# Recognition of a Spiruromorpha MADF domain-containing protein by a minibinder

The target is a MADF domain-containing protein from Spiruromorpha, possibly a single domain of it. The binder is a helical minibinder of 84 residues.

Target sequence: MAVRNTYTERDERLMWEHVFERLQIGDEAAYKPKGLKLWEDFEATGRTNKTASSLATHFRKAMYDHIEEAKLSMEQQLYIANQLSLPLSKRQQKT

Starting binder: PVEELKRREKKLRKEVKEYAKKLKKENPHLAKFADLALRYLEELREKAEKEEDPKKIEEYTQKVKDLKELVKDHIRKVEELLRQ

The predicted pose of the binder on its target:
Amino acid sequence: MAVRNTYTERDERLMWEHVFERLQIGDEAAYKPKGLKLWEDFEATGRTNKTASSLATHFRKAMYDHIEEAKLSMEQQLYIANQLSLPLSKRQQKT
Amino acid sequence: PVEELKRREKKLRKEVKEYAKKLKKENPHLAKFADLALRYLEELREKAEKEEDPKKIEEYTQKVKDLKELVKDHIRKVEELLRQ
Repeated sequence: MAVRNTYTERDERLMWEHVFERLQIGDEAAYKPKGLKLWEDFEATGRTNKTASSLATHFRKAMYDHIEEAKLSMEQQLYIANQLSLPLSKRQQKT
Repeated sequence: PVEELKRREKKLRKEVKEYAKKLKKENPHLAKFADLALRYLEELREKAEKEEDPKKIEEYTQKVKDLKELVKDHIRKVEELLRQ
């Protein structure tokens, strides 16, 4: 059996860290973390062999509602949850 | 000492639960933030109850105070956005 889209704890930690880092710099894509743009940027970093589409799907289905299971500090989890619990910011009105 | 931390933790825990209840239908992510905040408060209380060094207990108390400010900021921002 071929395993093509297996996600490890390391994969998920790096994905959450990417979300954390992009939120800290105010990247609009980080406020839509279930969308494709954020994960296209992550794919481009070379930290993963997963495609942006696979990353976005995995994040949406397996990770988004489970930040408490992430290998992050409680302070990082609270920061992300605070930022992502807010409605879309005024920056998202630029287009 | 630890009793000051316990009083602050209990007060903030009640505040977080009450606000999350009011907003969870319209702002489901607030419920996630509230769950994390409650878990962090429980962790801080448990650490403080086992701690003998008053300086470390004071550090945990400061983390409760910092969390209170984060909760206030979160609620304020959500309410402002909902008014738009």

The site comprises the target's helical residues I67, E68, M74, E75, Q77, L78 and A81 to Q83, together with the loop residues D65 and S85 to S89. All structures and binding outcomes here are predictions from modelled interfaces, not measurements.

## 1. F33M

With F33M, the binder's predicted hold on the target loosens. In helix 2, methionine meets the same target residues as phenylalanine: L78, A81 and N82. The pose shifts, however, bringing binder L70 against target L78 and parting binder K77 from target L86. A flexible chain may fit this spot less well than a flat ring.

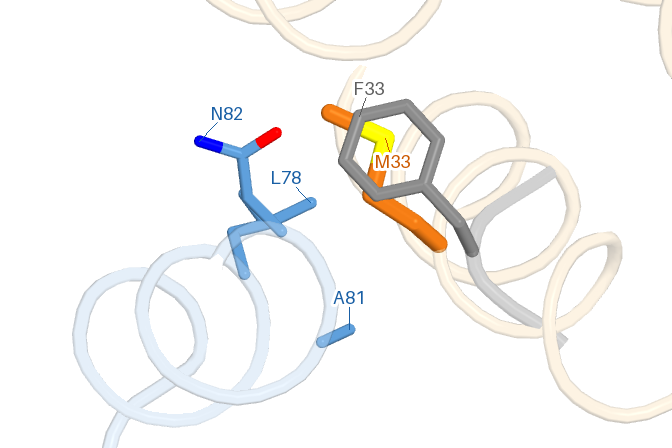
F33M beside target L78, A81 and N82, with the old side chain gray, the new one orange and target residues blue. The close-ups each come from a single predicted structure, whose polar contacts are dashed; the text goes by what most predictions agree on, which may be fewer bonds.

## 2. H74M

Versus the starting design, H74M is predicted to bind worse. The histidine, in helix 3, lies against target N82 and hydrogen-bonds to it. Methionine touches target N82 and L86, and binder L70 reaches target L78, but the added packing apparently cannot replace the polar link.

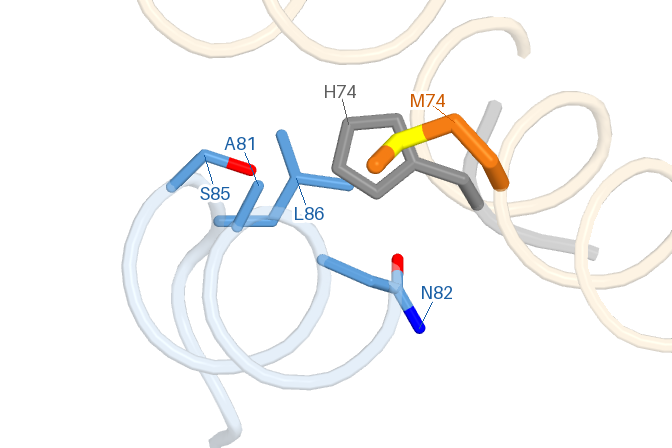
H74M with target A81, N82, S85 and L86.

## 3. F33I

Introduced into the binder, F33I lowers the computed affinity. Isoleucine keeps target A81 and N82 but falls short of L78, and binder H74 stops packing against target N82. Hydrophobicity alone seems insufficient without the ring's reach and shape.

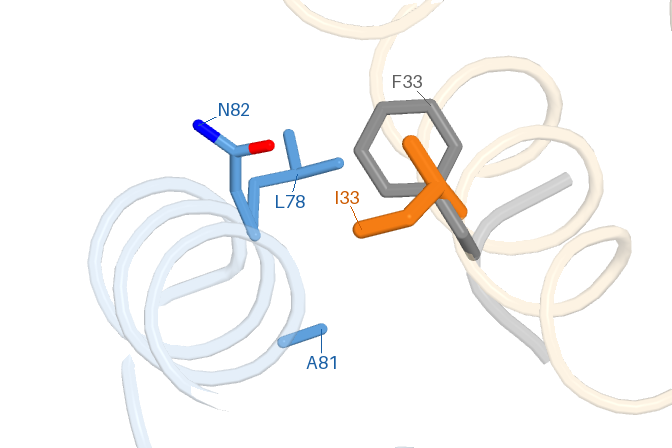
F33I with target L78, A81 and N82.

## 4. H29E

For predicted binding, H29E is strongly detrimental. The histidine sits in the loop before helix 2 and rests on target S85, whereas the variant yields no reliable pose. A negative charge may be unwelcome here, though no contacts are available to confirm it.

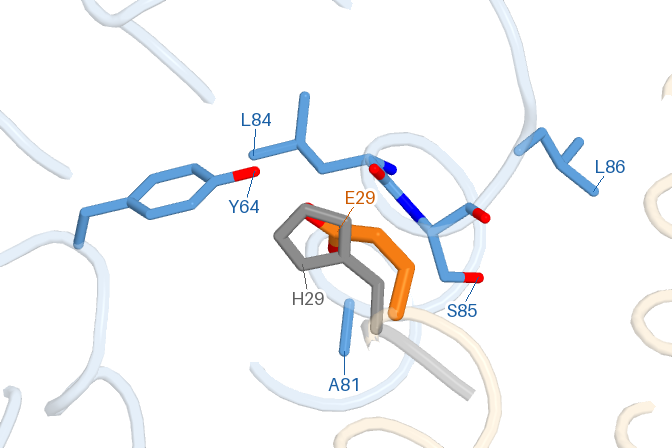
H29E laid onto the earlier design's pose, with target Y64, A81, L84, S85 and L86.

## 5. H74V

With H74V, the modelled hold loosens greatly, and the binder cannot be placed with confidence. Valine has no side-chain group to take over histidine's hydrogen bond to target N82, and its branched shape is less suited to a helix. Either could contribute.

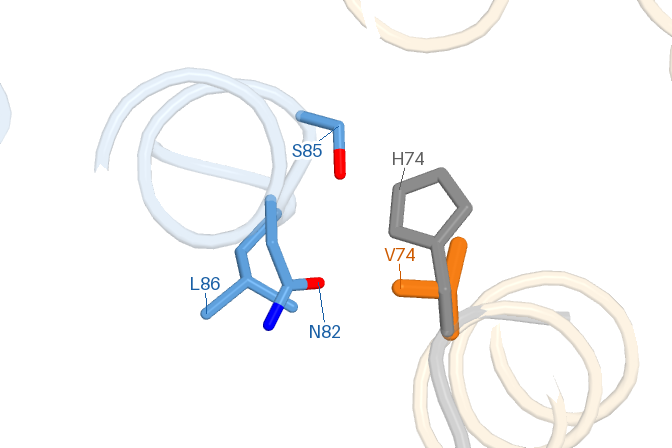
H74V with target N82, S85 and L86.

## 6. Y40E

Against the starting design, Y40E is expected to bind far worse. The tyrosine, in helix 2, covers target M74, E75 and L78 and hydrogen-bonds to E75. The variant has no dependable pose, plausibly because it removes a broad ring and sets an acid beside the target's own.

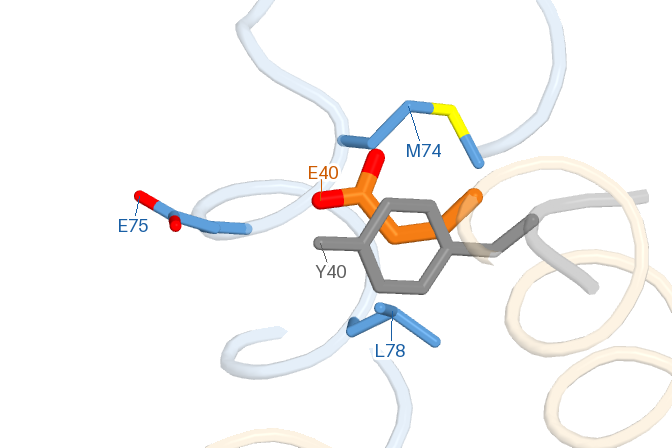
Y40E with target M74, E75 and L78.

## 7. H74F

H74F leaves the computed affinity about the same. Phenylalanine preserves the packing on target N82 but cannot hydrogen-bond to it. The binder's neighbouring D73 does so instead, which may compensate. The starting design remains the best so far.

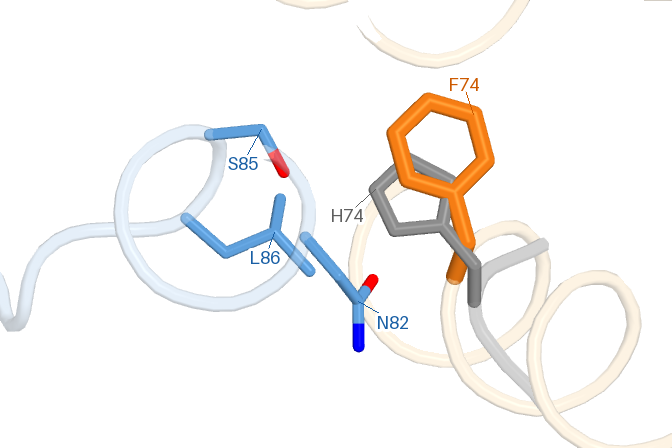
H74F with target N82, S85 and L86.

## 8. E43D

For binding to the target, E43D is predicted to be beneficial. Glutamate at this helix 2 position only grazes target M74, while aspartate settles against it. The charge is unchanged, so the gain probably reflects the fit of the shorter side chain. The mutation is carried forward.

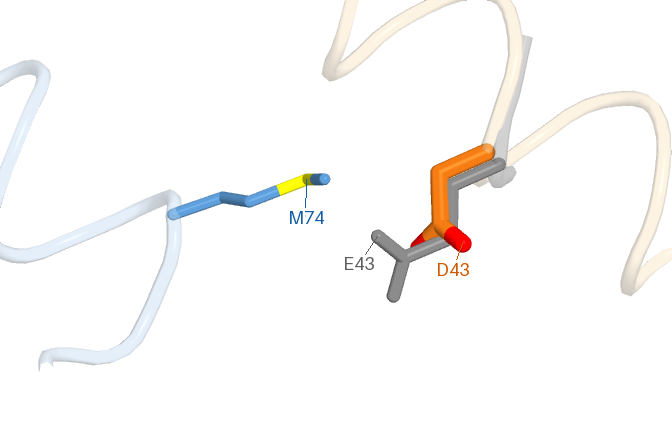
E43D with target M74, the old binder laid onto the new pose.

## 9. L67Y

With L67Y, the predicted hold loosens sharply, and no credible pose emerges. The leucine, in helix 3, makes a nonpolar contact with target L78. Tyrosine may be too bulky or too polar for that space.

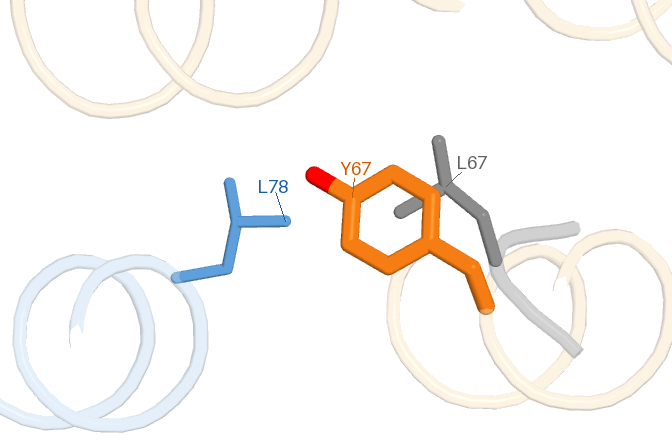
L67Y with target L78.

## 10. L30K

Versus the best design so far, L30K binds better in the model. From the binder's loop, leucine touches only target S85, while lysine extends along S85, L86 and P87. Its long chain presumably supplies packing while the charged tip stays solvated. L30K is kept alongside E43D.

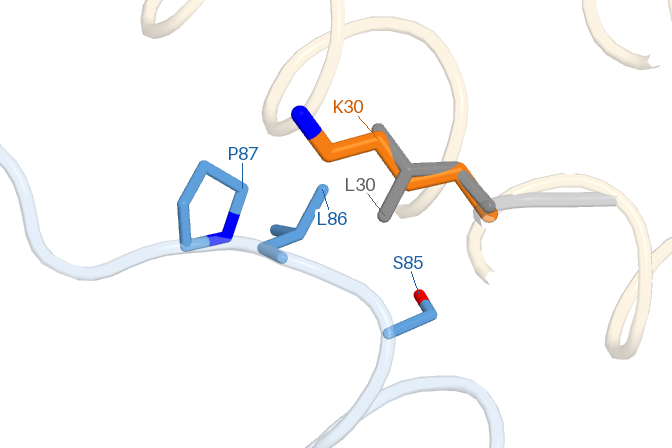
L30K with target S85, L86 and P87, the old binder laid onto the new pose.

## 11. H74N

Introduced into the binder, H74N greatly improves the computed affinity. Asparagine keeps the hydrogen bond to target N82 without histidine's packing, and the pose shifts. Binder K77, V78 and L81 release target L86, while binder K24 comes to rest on target L88. Backbone hydrogen bonds now join binder P28 to target L88 and binder A31 to target L86.

The compact amide may allow the target's loop to pair with the binder's main chain, which would more than repay the lost packing. H74N joins E43D and L30K in the best design so far.

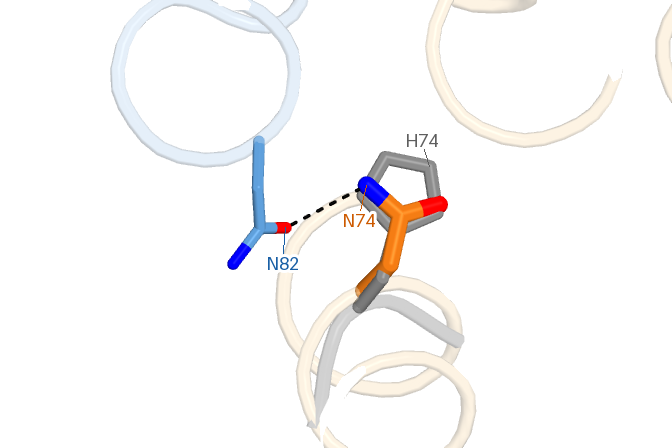
H74N with target N82, the old binder laid onto the new pose.

## 12. F33Y

For modelled binding, F33Y is highly detrimental. Tyrosine retains target L78, A81 and N82, and binder H29 gains a contact with target P87. Yet the backbone bonds from binder P28 and A31 to the target's loop disappear, suggesting that the added hydroxyl cannot be housed without disturbing that pairing.

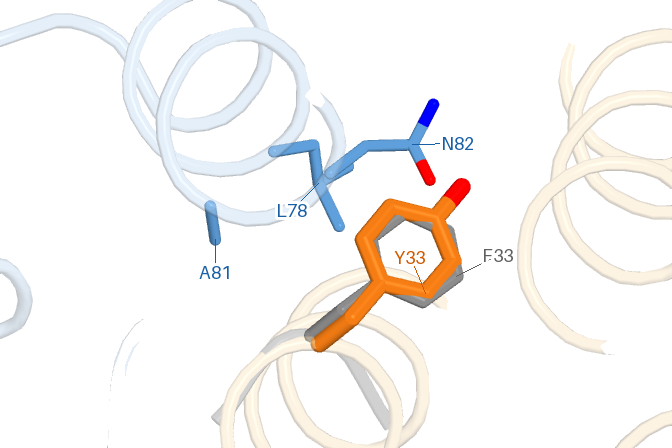
F33Y with target L78, A81 and N82.

## 13. K32T

With K32T, the expected hold becomes much weaker. The lysine, in helix 2, forms a salt bridge with target E68, hydrogen-bonds to the backbone of D65 and lies against I67, L86 and P87. Its own backbone pairs with target L86.

Threonine merely brushes target I67 and A81, and the backbone bonds of binder P28 and A31 also go. Both length and positive charge probably help lysine span the site.

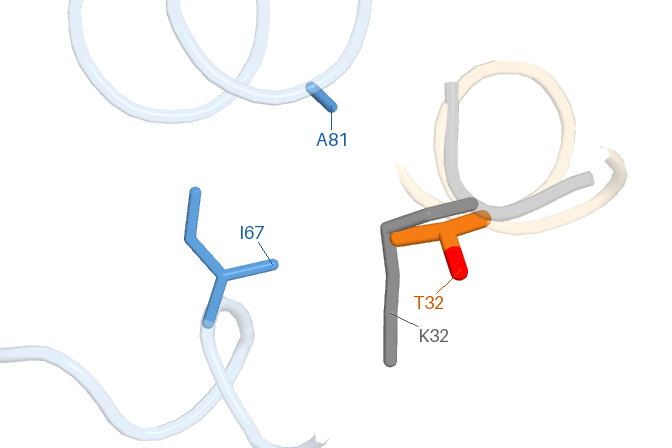
K32T with target I67 and A81, the old binder laid onto the new pose.

## 14. A37L

Compared with the best design so far, A37L is predicted to bind far worse. Alanine and leucine alike scarcely reach target L78 from helix 2. Binder L70 gains target N82, but binder A31 loses its backbone bond to target L86, binder L36 leaves target L78, and binder D43 leaves target M74. The extra bulk seems to unsettle neighbouring contacts.

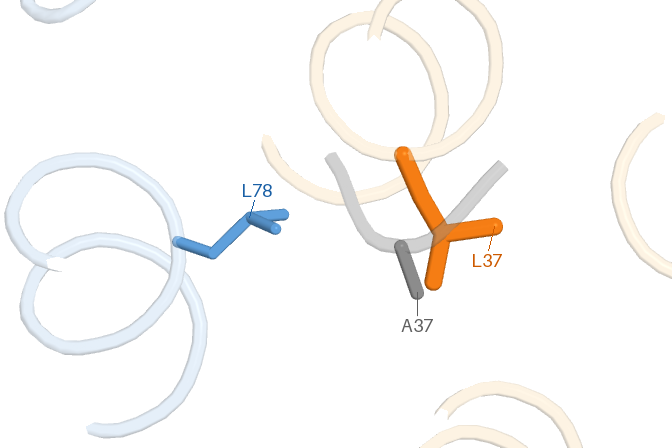
A37L with target L78.

## 15. Y40E

Introduced now into the binder carrying L30K/E43D/H74N, Y40E severely compromises the computed affinity. This time a pose is available. Glutamate still touches target M74 and L78 but loses both the packing and the hydrogen bond with E75, consistent with repulsion between acids. Binder D43 also parts from target M74.

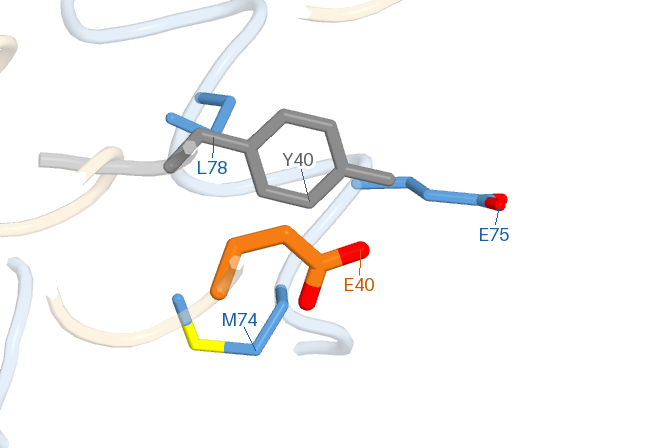
Y40E with target M74, E75 and L78.

## 16. F33N

For predicted binding, F33N is very damaging, leaving no trustworthy pose. A small polar amide is probably a poor substitute for the ring that covers target L78, A81 and N82.

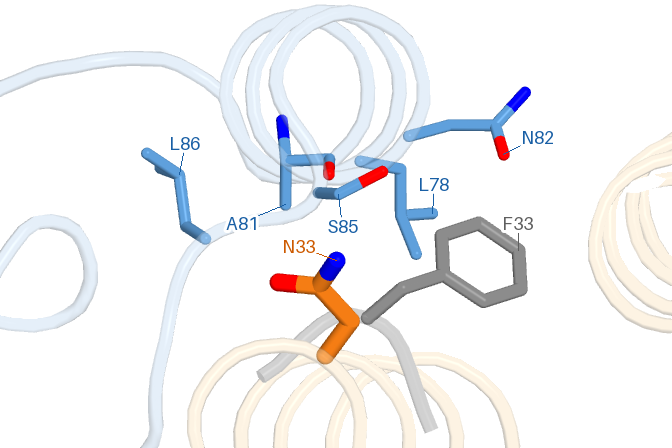
F33N laid onto the earlier design's pose, with target L78, A81, N82, S85 and L86.

## What the target wants from a binder

The best design overall is variant 11, carrying L30K/E43D/H74N. It has a confidently modelled interface and is predicted to bind far better than the starting binder.

Final binder: PVEELKRREKKLRKEVKEYAKKLKKENPHKAKFADLALRYLEDLREKAEKEEDPKKIEEYTQKVKDLKELVKDNIRKVEELLRQ

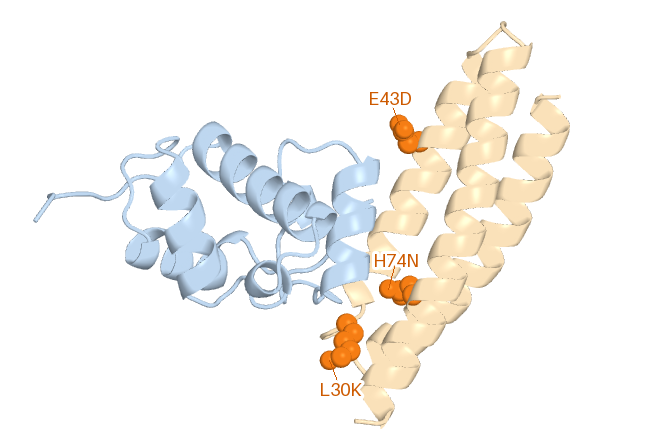
The final complex, with the target pale blue, the binder pale orange and side chains that differ from the start as orange spheres.

The predictions favor a nonpolar centre around target L78, supplied by binder F33, L36, Y40 and L67. Phenylalanine outperforms every replacement tried at position 33, and tyrosine at 40 combines packing with a hydrogen bond to target E75. A short aspartate at binder position 43 fits against target M74.

Around this centre, the models favor complementary polar groups. Binder K32 pairs with target E68, binder K63 with target E75, and binder D73 and N74 with target N82. Lysine is preferred to leucine at binder position 30, although it touches only target S85 in the final pose. The largest predicted gain accompanies backbone pairing with target L86 and L88, which in the final design involves binder P28, A31 and K32.

The predictions disfavor glutamate at binder positions 29 and 40, added bulk at 37 and 67, threonine at 32, and methionine or valine at 74. Mutations that break the backbone pairing with the target's loop fare poorly in the models, even when their own local contacts survive.